The starting design is a 69-residue minibinder for which modelling finds no confident placement on its target, an alpha/beta hydrolase fold-3 domain-containing protein from Liliopsida. Every structure and binding outcome here is computed rather than measured.

Target: MSRVFLIGDSSGGNLVHLVAARVGQDGDGSWAPLRVAGGIPIHPGFVRVTRSRSELETKADSVFFTLDMLDKFLAMALPEGATKDHPFTCPMGRQAPPLSSVLLPPLLVAVAENDLIRDTNLEYCDALRAAGKEVEVLVNGGMSHSFYLNKYAVDMDPTTGERTRELIDAIRSFVSRH

Starting design: KKPTAYYFDLSDLDAEDFSAIKRLIKRAKEEGNEVVVVFTSTKDSPELLAEAFGLTDDEVKVAKFDKRR

Predicted structure:
């Protein structure tokens, strides 16, 4: 049986949820013989109209990623006329189908501790657990949004290197178990 | 046997266009390998994600979407 893993960072993480949910909605027969064995949203770009605490409290001048940049990136992913409460950006929100009604594969969600979107990522994880979904959460301690993409920091800063290795190892372990 | 990893350039992807994703998965099925579908927001992330699956940069396929159908 062919196993499919969906993996994505930031708005790519939004796509992981969206595609996995669509496969579940369509049923196994629609996609056979393919099976989505797991999804790996890394720092998924989940937001809502109401700002989270991490969005308000993260220092804009010290981060690669600002609130204005976040708004611009997510506007590219949303249909015209949609708000950040749209199911694409807020799959745990009121405009989305209840997560309990959505068939999802096992998920490994990575959450960066110093990310603007940390709190909405954690809210997503909490909502998945409350809905009875199989979810593993990796918190990237001390790391910012998409930290592992800064190749200089990964090579030169031992902590960033260690967190990147932990991310890779968690993904490898998750794929081997599913 | 190594899984097949596909890289999506999000600049070419409409979030509502699932037919391109489905065509990519169907193509990978026709090749007879396990399929990894990668969604990315930057061109640098495919290499790191390929490492997690035990692949080199040369083994990652770059997917292009044909929106014309």
């Amino acid at each position: 049986m062919s196993r499919v893993f969906l993996i994505g960072d930031s708005s790519g993480g939004n796509l992981v949820h969206l595609v996995a949910a669509r496969v579940g909605q369509d049923g196994d027969g629609s996609w056979a013989p393919l099976r989505v064995a797991g999804g790996i949203p890394i720092h998924p770009g989940f937001v809502r109209v109401t700002r989270s605490r991490s969005e308000l409290e993260t220092k804009a001048d010290s981060v690669f990623f600002t609130l204005d940049m976040l708004d611009k990136f997510l506007a590219m992913a949303l249909p015209e006329g949609a708000t950040k409460d749209h199911p694409f950006t807020c799959p745990m929100g009121r405009q989305a189908p209840p997560l309990s009604s959505v068939l999802l594969p096992p998920l490994l969600v990575a959450v960066a501790e110093n990310d603007l979107i940390r709190d909405t990522n954690l809210e997503y994880c909490d909502a998945l657990r409350a809905a009875g979904k199989e979810v593993e959460v990796l918190v990237n301690g001390g790391m910012s949004h998409s930290f592992y993409l800064n190749k200089y920091a990964v090579d030169m800063d031992p902590t960033t290197g260690e967190r990147t290795r932990e991310l890779i190892d968690a993904i490898r372990s998750f794929v081997s178990r599913h | 046997k190594k899984p097949t990893a596909y890289y999506f350039d999000l600049s070419d992807l409409d979030a509502e266009d699932f037919s391109a994703i489905k065509r990519l998965i169907k193509r990978a099925k026709e090749e007879g390998n396990e399929v990894v579908v990668v969604f990315t927001s930057t061109k640098d992330s495919p290499e790191l994600l390929a490492e997690a699956f035990g692949l080199t940069d040369d083994e990652v396929k770059v997917a292009k979407f044909d929106k014309r159908r």

## Trial 1

The interaction made by the variant with A15Y in binder helix 1 and F53M in helix 2 is predicted to keep its starting strength. Neither design settles into a reliable pose, so there are no contacts to interpret. The start remains the current lead.

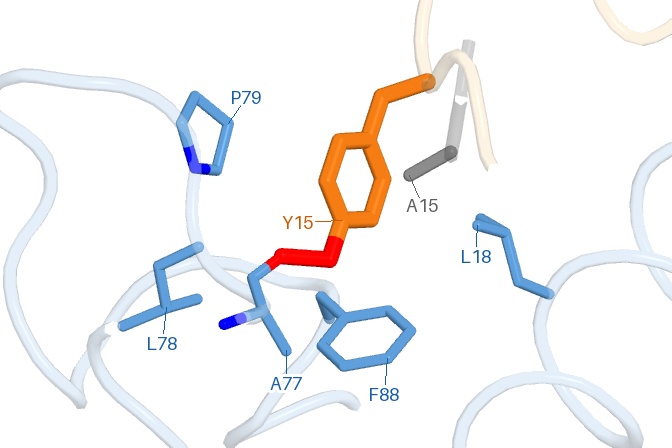
A15Y near target A77, P79 and F88, with the old binder overlaid on the new pose; in close-ups, old side chains are gray, new ones orange and target residues blue. Only one of the repeated predictions is pictured each time, with dashes for its possible hydrogen bonds; the discussion ignores those that don't recur across predictions.

## Trial 2

Carrying F53M alone, the binder is expected to bind like the current lead. Trading the aromatic ring for a flexible hydrophobic chain leaves the placement unresolved, and F53 stays.

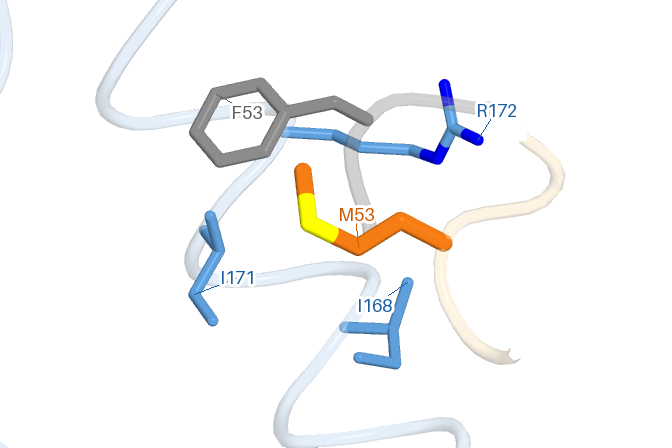
F53M near target I168, I171 and R172, with the old binder overlaid on the new pose.

## Trial 3

With F18I, F39S and L49H, the binder is predicted to bind less avidly. These mutations reduce hydrophobic bulk or add polarity in helix 1, strand 2 and helix 2, respectively. Without a trustworthy pose we cannot locate the cost. All are dropped.

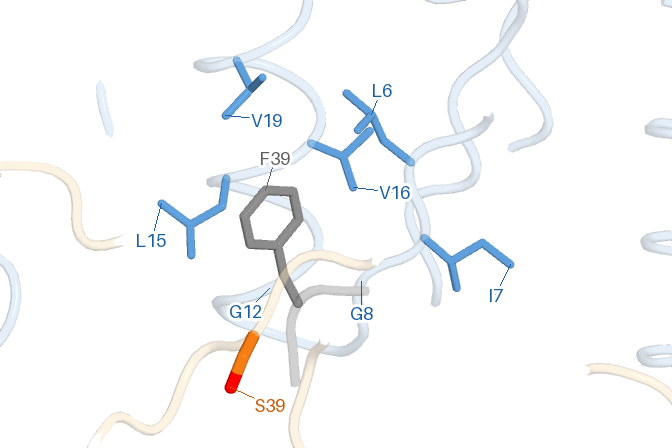
F39S with target G12, L15, V16 and V19.

## Trial 4

If the binder takes on A15D, F18K and S41P, its modelled engagement is impaired. Helix 1 acquires charges and the loop after strand 2 a rigid proline, but there is still no dependable pose to explain the decline. The current lead stands.

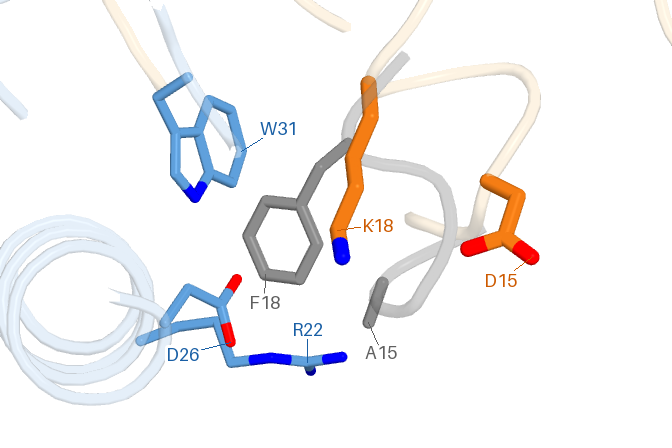
F18K and A15D near target R22, D26 and W31, with the old binder overlaid on the new pose.

## Trial 5

The F39Y, T42K variant is predicted to lose strength against the current lead. It adds a hydroxyl to the strand 2 ring and a positive charge to the following loop. Placement remains too uncertain to suggest a cause, and neither mutation is kept.

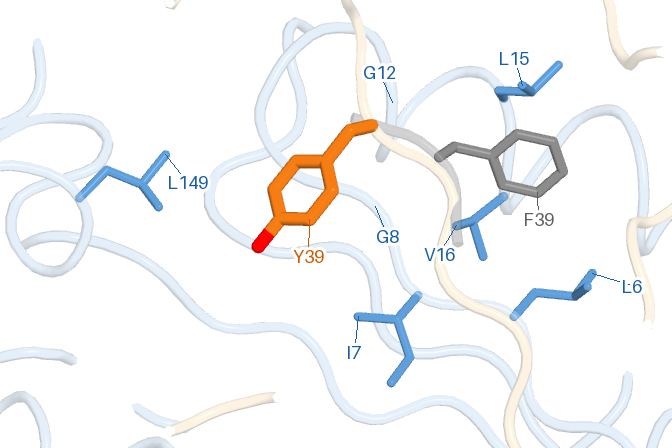
F39Y with target G12, L15, V16 and L149.

## Trial 6

Carrying E16I and I21V, the binder is expected to bind about as well as before. Helix 1 loses a charge and a little bulk, yet no clear binding mode emerges. We keep the starting sequence.

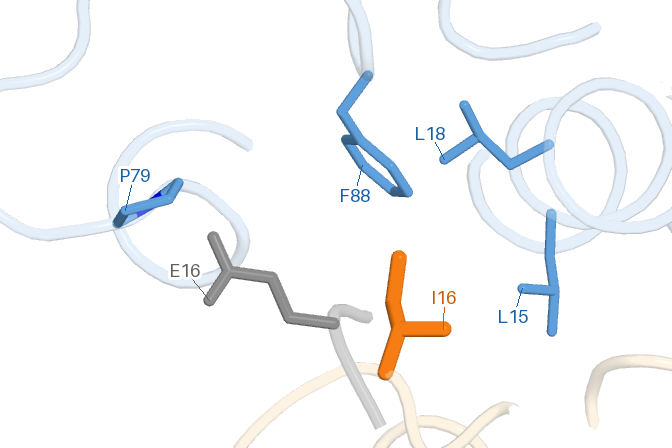
E16I with target L15, L18, P79 and F88.

## Trial 7

With E34D and S45A, the binder is predicted to bind far more avidly. A confident pose appears, in which binder strand 2 pairs with the target strand spanning R3 to I7. In the loop before strand 2, D34 packs against target R3, forms a salt bridge with it and hydrogen-bonds to its backbone. A45, in helix 2, only grazes target D9 and L149.

The shorter acid may help anchor the end of the strand pairing, while alanine generally favors helix formation. We cannot divide the credit, and both enter the current lead.

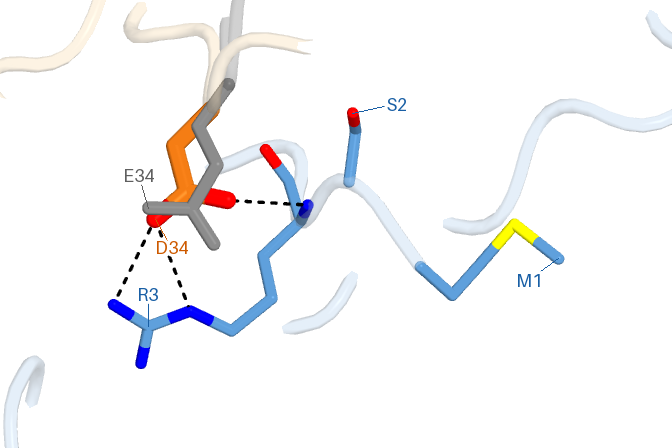
E34D with target M1, S2 and R3.

## Trial 8

If the binder takes on I25L, V36I and A45R, its predicted engagement is about the same. In helix 1, L25 retains contact with target L34 and exchanges V4 for W31. Strand position 36 still just brushes target F5 and I7.

R45 packs on target L149 and hydrogen-bonds to its backbone, but sits near the like-charged K151, and binder T40 loses its hydrogen bond to target D9. Gains and losses may cancel. The current lead is unchanged.

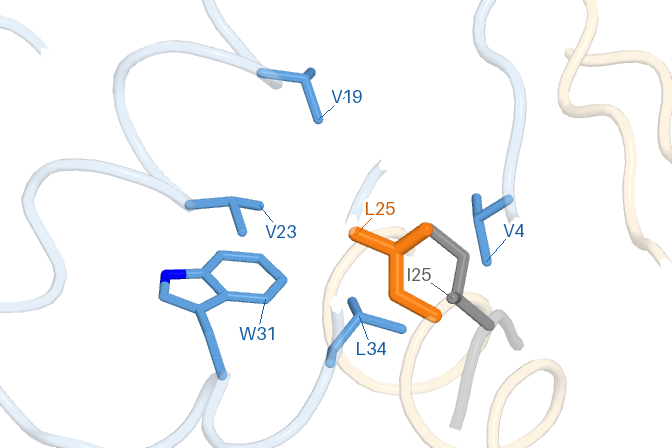
I25L with target V4, W31 and L34.

## Trial 9

The interaction made by the F39S, E47Q variant is predicted to weaken sharply, and the pose becomes unreliable. In the current lead, F39 packs against target helix residues G12, L15, V16 and V19 while its backbone pairs with I7. E47, in helix 2, forms a salt bridge with target K151.

Serine cannot fill the ring's space, and glutamine lacks the charge. Either loss could matter, and both mutations are discarded.

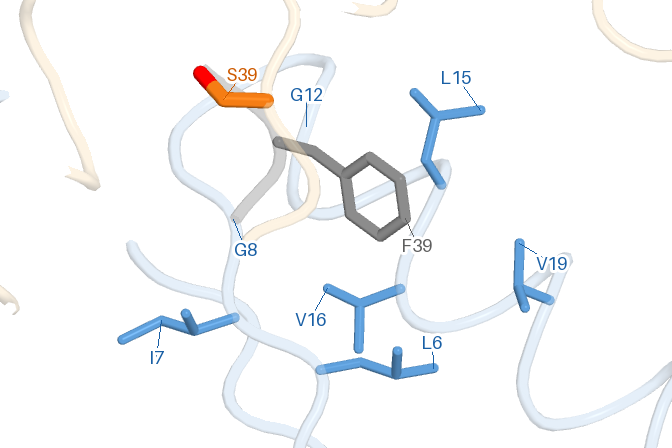
F39S with target I7, G12, L15, V16 and V19.

## Trial 10

Carrying F18I and F39K, the binder is expected to bind much worse, again without a settled pose. Binder F18 normally rests on target L18 and V19, beside the surface F39 covers. Shrinking one side chain and charging the other plausibly disrupts this shared hydrophobic patch. Both phenylalanines stay.

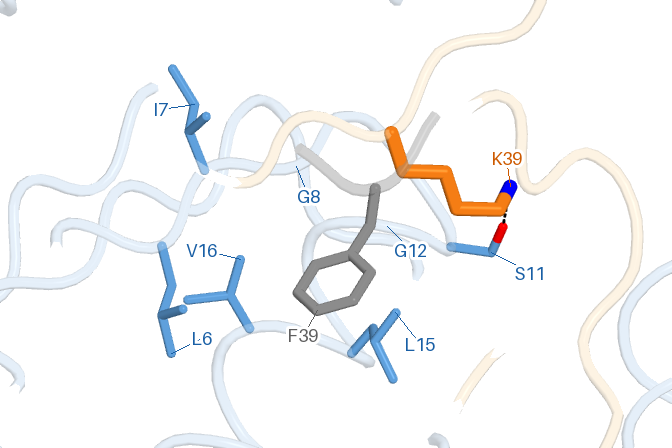
F39K with target G12, L15 and V16.

## Trial 11

With V35Y and F53E, the binder is predicted to bind far less avidly, and its placement is no longer clear. In the current lead, V35 makes backbone hydrogen bonds with target R3 and F5, and F53 packs on target F5, I171 and V175.

Tyrosine may crowd the paired strands, or glutamate may sit poorly against nonpolar groups. Neither mutation is retained.

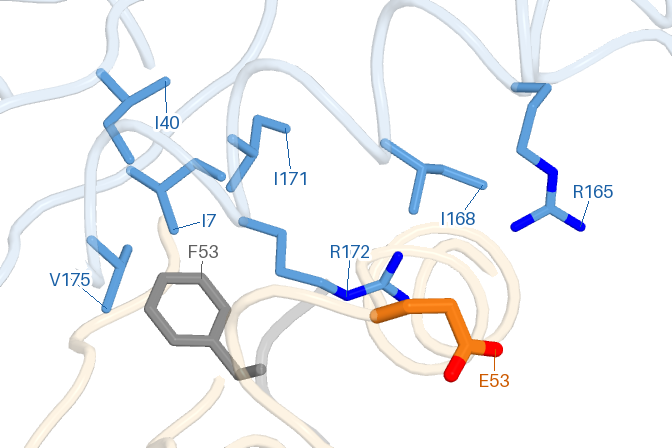
F53E near target I7, I171 and V175, with the variant overlaid on the earlier design's pose.

## Trial 12

If the binder takes on V38M and L49F, its modelled engagement is enhanced. On strand 2, M38 packs against target I7, as valine did. In helix 2, L49 scarcely reached I7, whereas F49 lies against target I7, G8, D9 and I42.

The ring appears to fill spare room over the target's sheet, though methionine may also contribute. Both join the current lead.

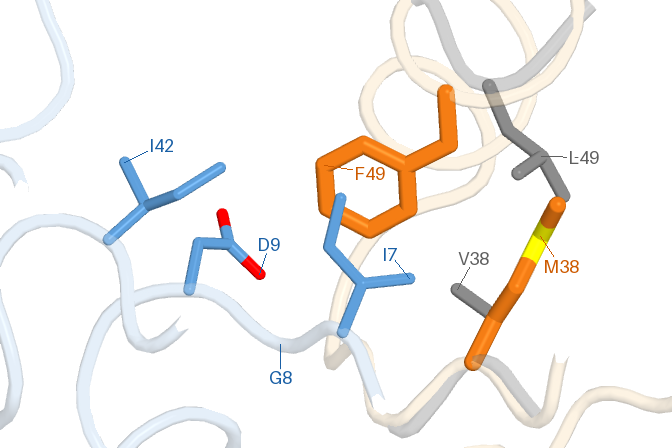
L49F and V38M with target I7, G8, D9 and I42.

## Trial 13

The L48F variant is predicted to gain strength over the current lead. This helix 2 position already contacts target Y148 and I168, and the ring extends to L167. Nearby, binder E51 gains a salt bridge with target R165 and A52 a backbone hydrogen bond to R172, although F49 leaves target I42.

The mutation stands alone, so it earns the credit, probably by seating helix 2 more fully against the target's helices. We carry it forward.

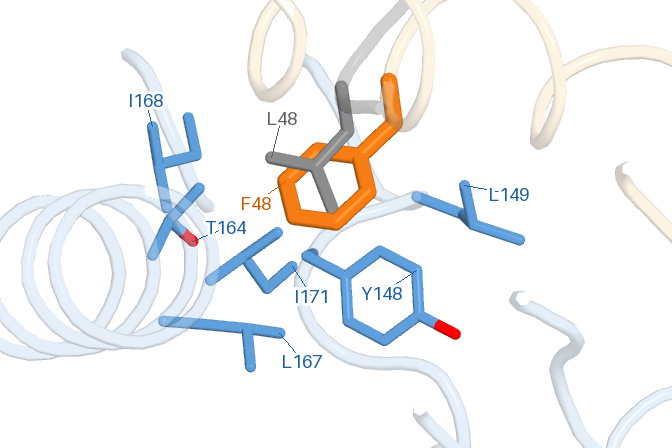
L48F with target Y148, L167 and I168.

## Trial 14

Carrying N33Y and S41P, in the loops flanking strand 2, the binder is expected to bind much worse. N33 had a backbone hydrogen bond to target S2, while Y33 merely skims S2 and R3. Binder G32 loses its bond to S2 too. S41 grazed target S11, and P41 makes only glancing contacts from D9 to G12.

Bulk at one end or a constrained backbone at the other may disturb the strand's seating. Both are dropped.

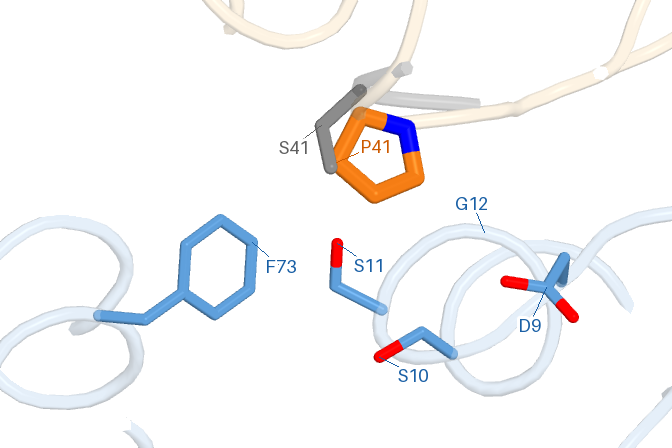
S41P with target D9, S10, S11 and G12.

## Trial 15

With S11I and A15E, the binder is predicted to bind more avidly. Binder loop residue S11 hardly touched target M76, but I11 packs against F73, M76 and A77, a nonpolar helical surface suited to isoleucine. In helix 1, position 15 exchanges packing on A77 for a salt bridge with target R22.

Together these seem to outweigh losses elsewhere, including binder E51's salt bridge. The pair becomes part of the current lead.

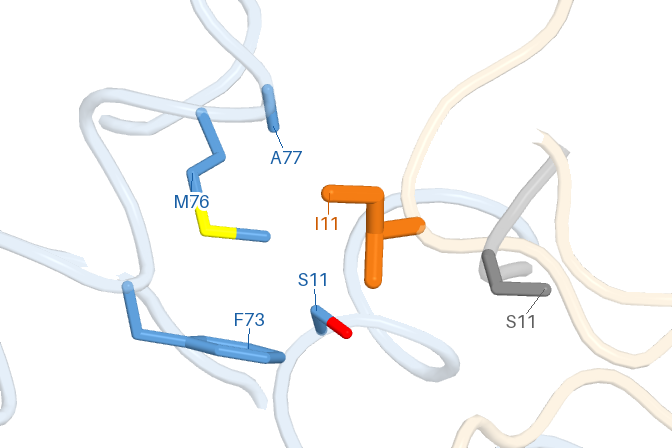
S11I with target F73, M76 and A77, with the old binder overlaid on the new pose.

## Trial 16

If the binder takes on K29I and F53N, its predicted engagement is preserved. In helix 1, I29 keeps lysine's packing on target S2 and L34 but loses the hydrogen bond to the S2 backbone. N53 gives up the ring's packing on target F5, I7, I171 and V175, barely reaching the last.

New contacts, such as binder A52 on target I168, may compensate. The ring at 53 thus looks dispensable in this setting, but the current lead stands.

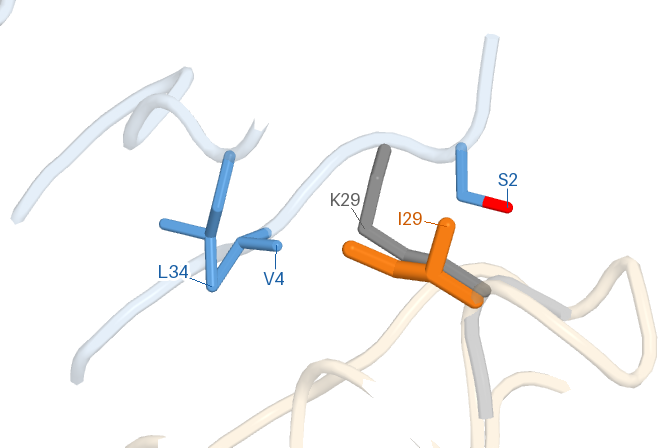
K29I with target S2, V4 and L34.

## Trial 17

The interaction made by the I21F, N33L, M38L variant is predicted to be much weaker. In helix 1, I21 lightly touched target V19 and W31, whereas F21 packs on both and on L6. L33 keeps the backbone bond to target S2, and L38 stays on I7.

These local contacts do not explain the decline. Elsewhere, however, binder I11 loses target F73 and M76, and K26 loses its bond to the S30 backbone, so the larger ring may displace helix 1. None is kept.

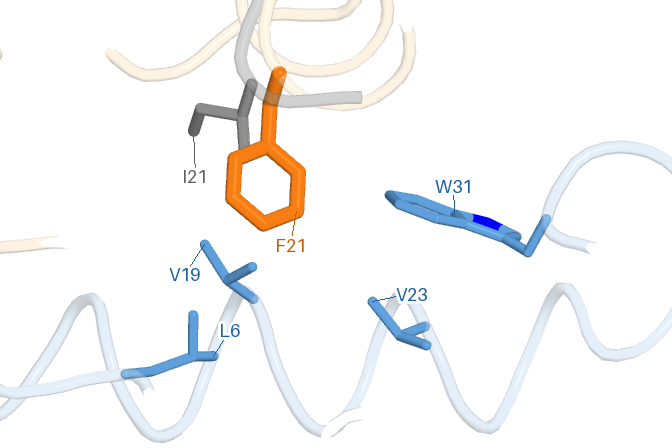
I21F with target L6, V19 and W31.

## Trial 18

Carrying L10A, K29V and T40S, the binder is expected to bind better. Loop position 10 remains in slight contact with target L15 and now brushes S11. V29 packs on target S2 and L34 without lysine's hydrogen bond, and S40, on strand 2, preserves threonine's bond to target D9.

Binder F48 also reaches target I171. Smaller side chains may allow a closer fit, though the contacts offer no clear cause. All three are carried forward.

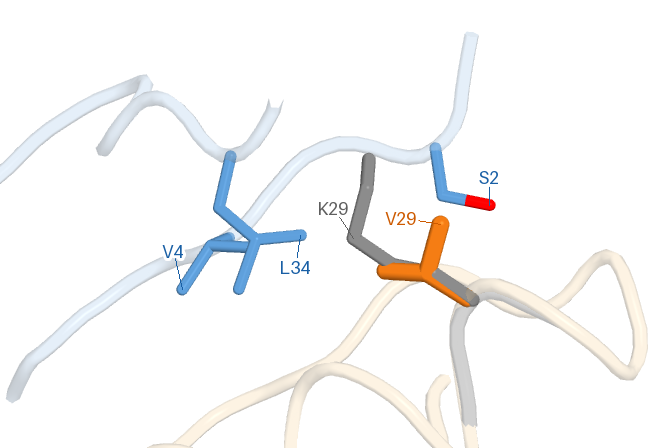
K29V with target S2, V4 and L34.

## What the target wants

The design from trial 18 is the best overall, with a confident pose and far better predicted binding than the start. It carries L10A, S11I, A15E, K29V, E34D, V38M, T40S, S45A, L48F and L49F.

Final design: KKPTAYYFDAIDLDEEDFSAIKRLIKRAVEEGNDVVVMFSSTKDAPEFFAEAFGLTDDEVKVAKFDKRR

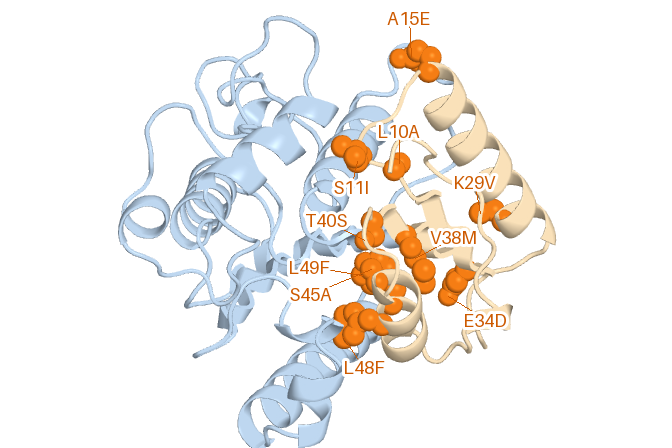
The final complex, with the target pale blue, the binder pale orange and side chains that differ from the start as orange spheres.

The predictions favor a binder strand that extends the target's sheet, with V35, V37 and F39 pairing along target R3 to D9. They favor hydrophobic packing around it: binder F18 and F39 on the helix bearing target L15 and V19, F49 over I7 to D9, F48 against Y148, L167, I168 and I171, and I11 on F73, M76 and A77. Binder F53 adds packing but appears more negotiable.

The favored polar contacts place acids at binder 15, 34 and 47, opposite target R22, R3 and K151, and a hydroxyl at 40 for target D9.

The predictions argue against replacing F18, F39 or N33, against proline at 41 or glutamate at 53, and against aromatic bulk at 21 or 35. Each of these was tried only alongside other mutations, so treat them as cautions about likely causes.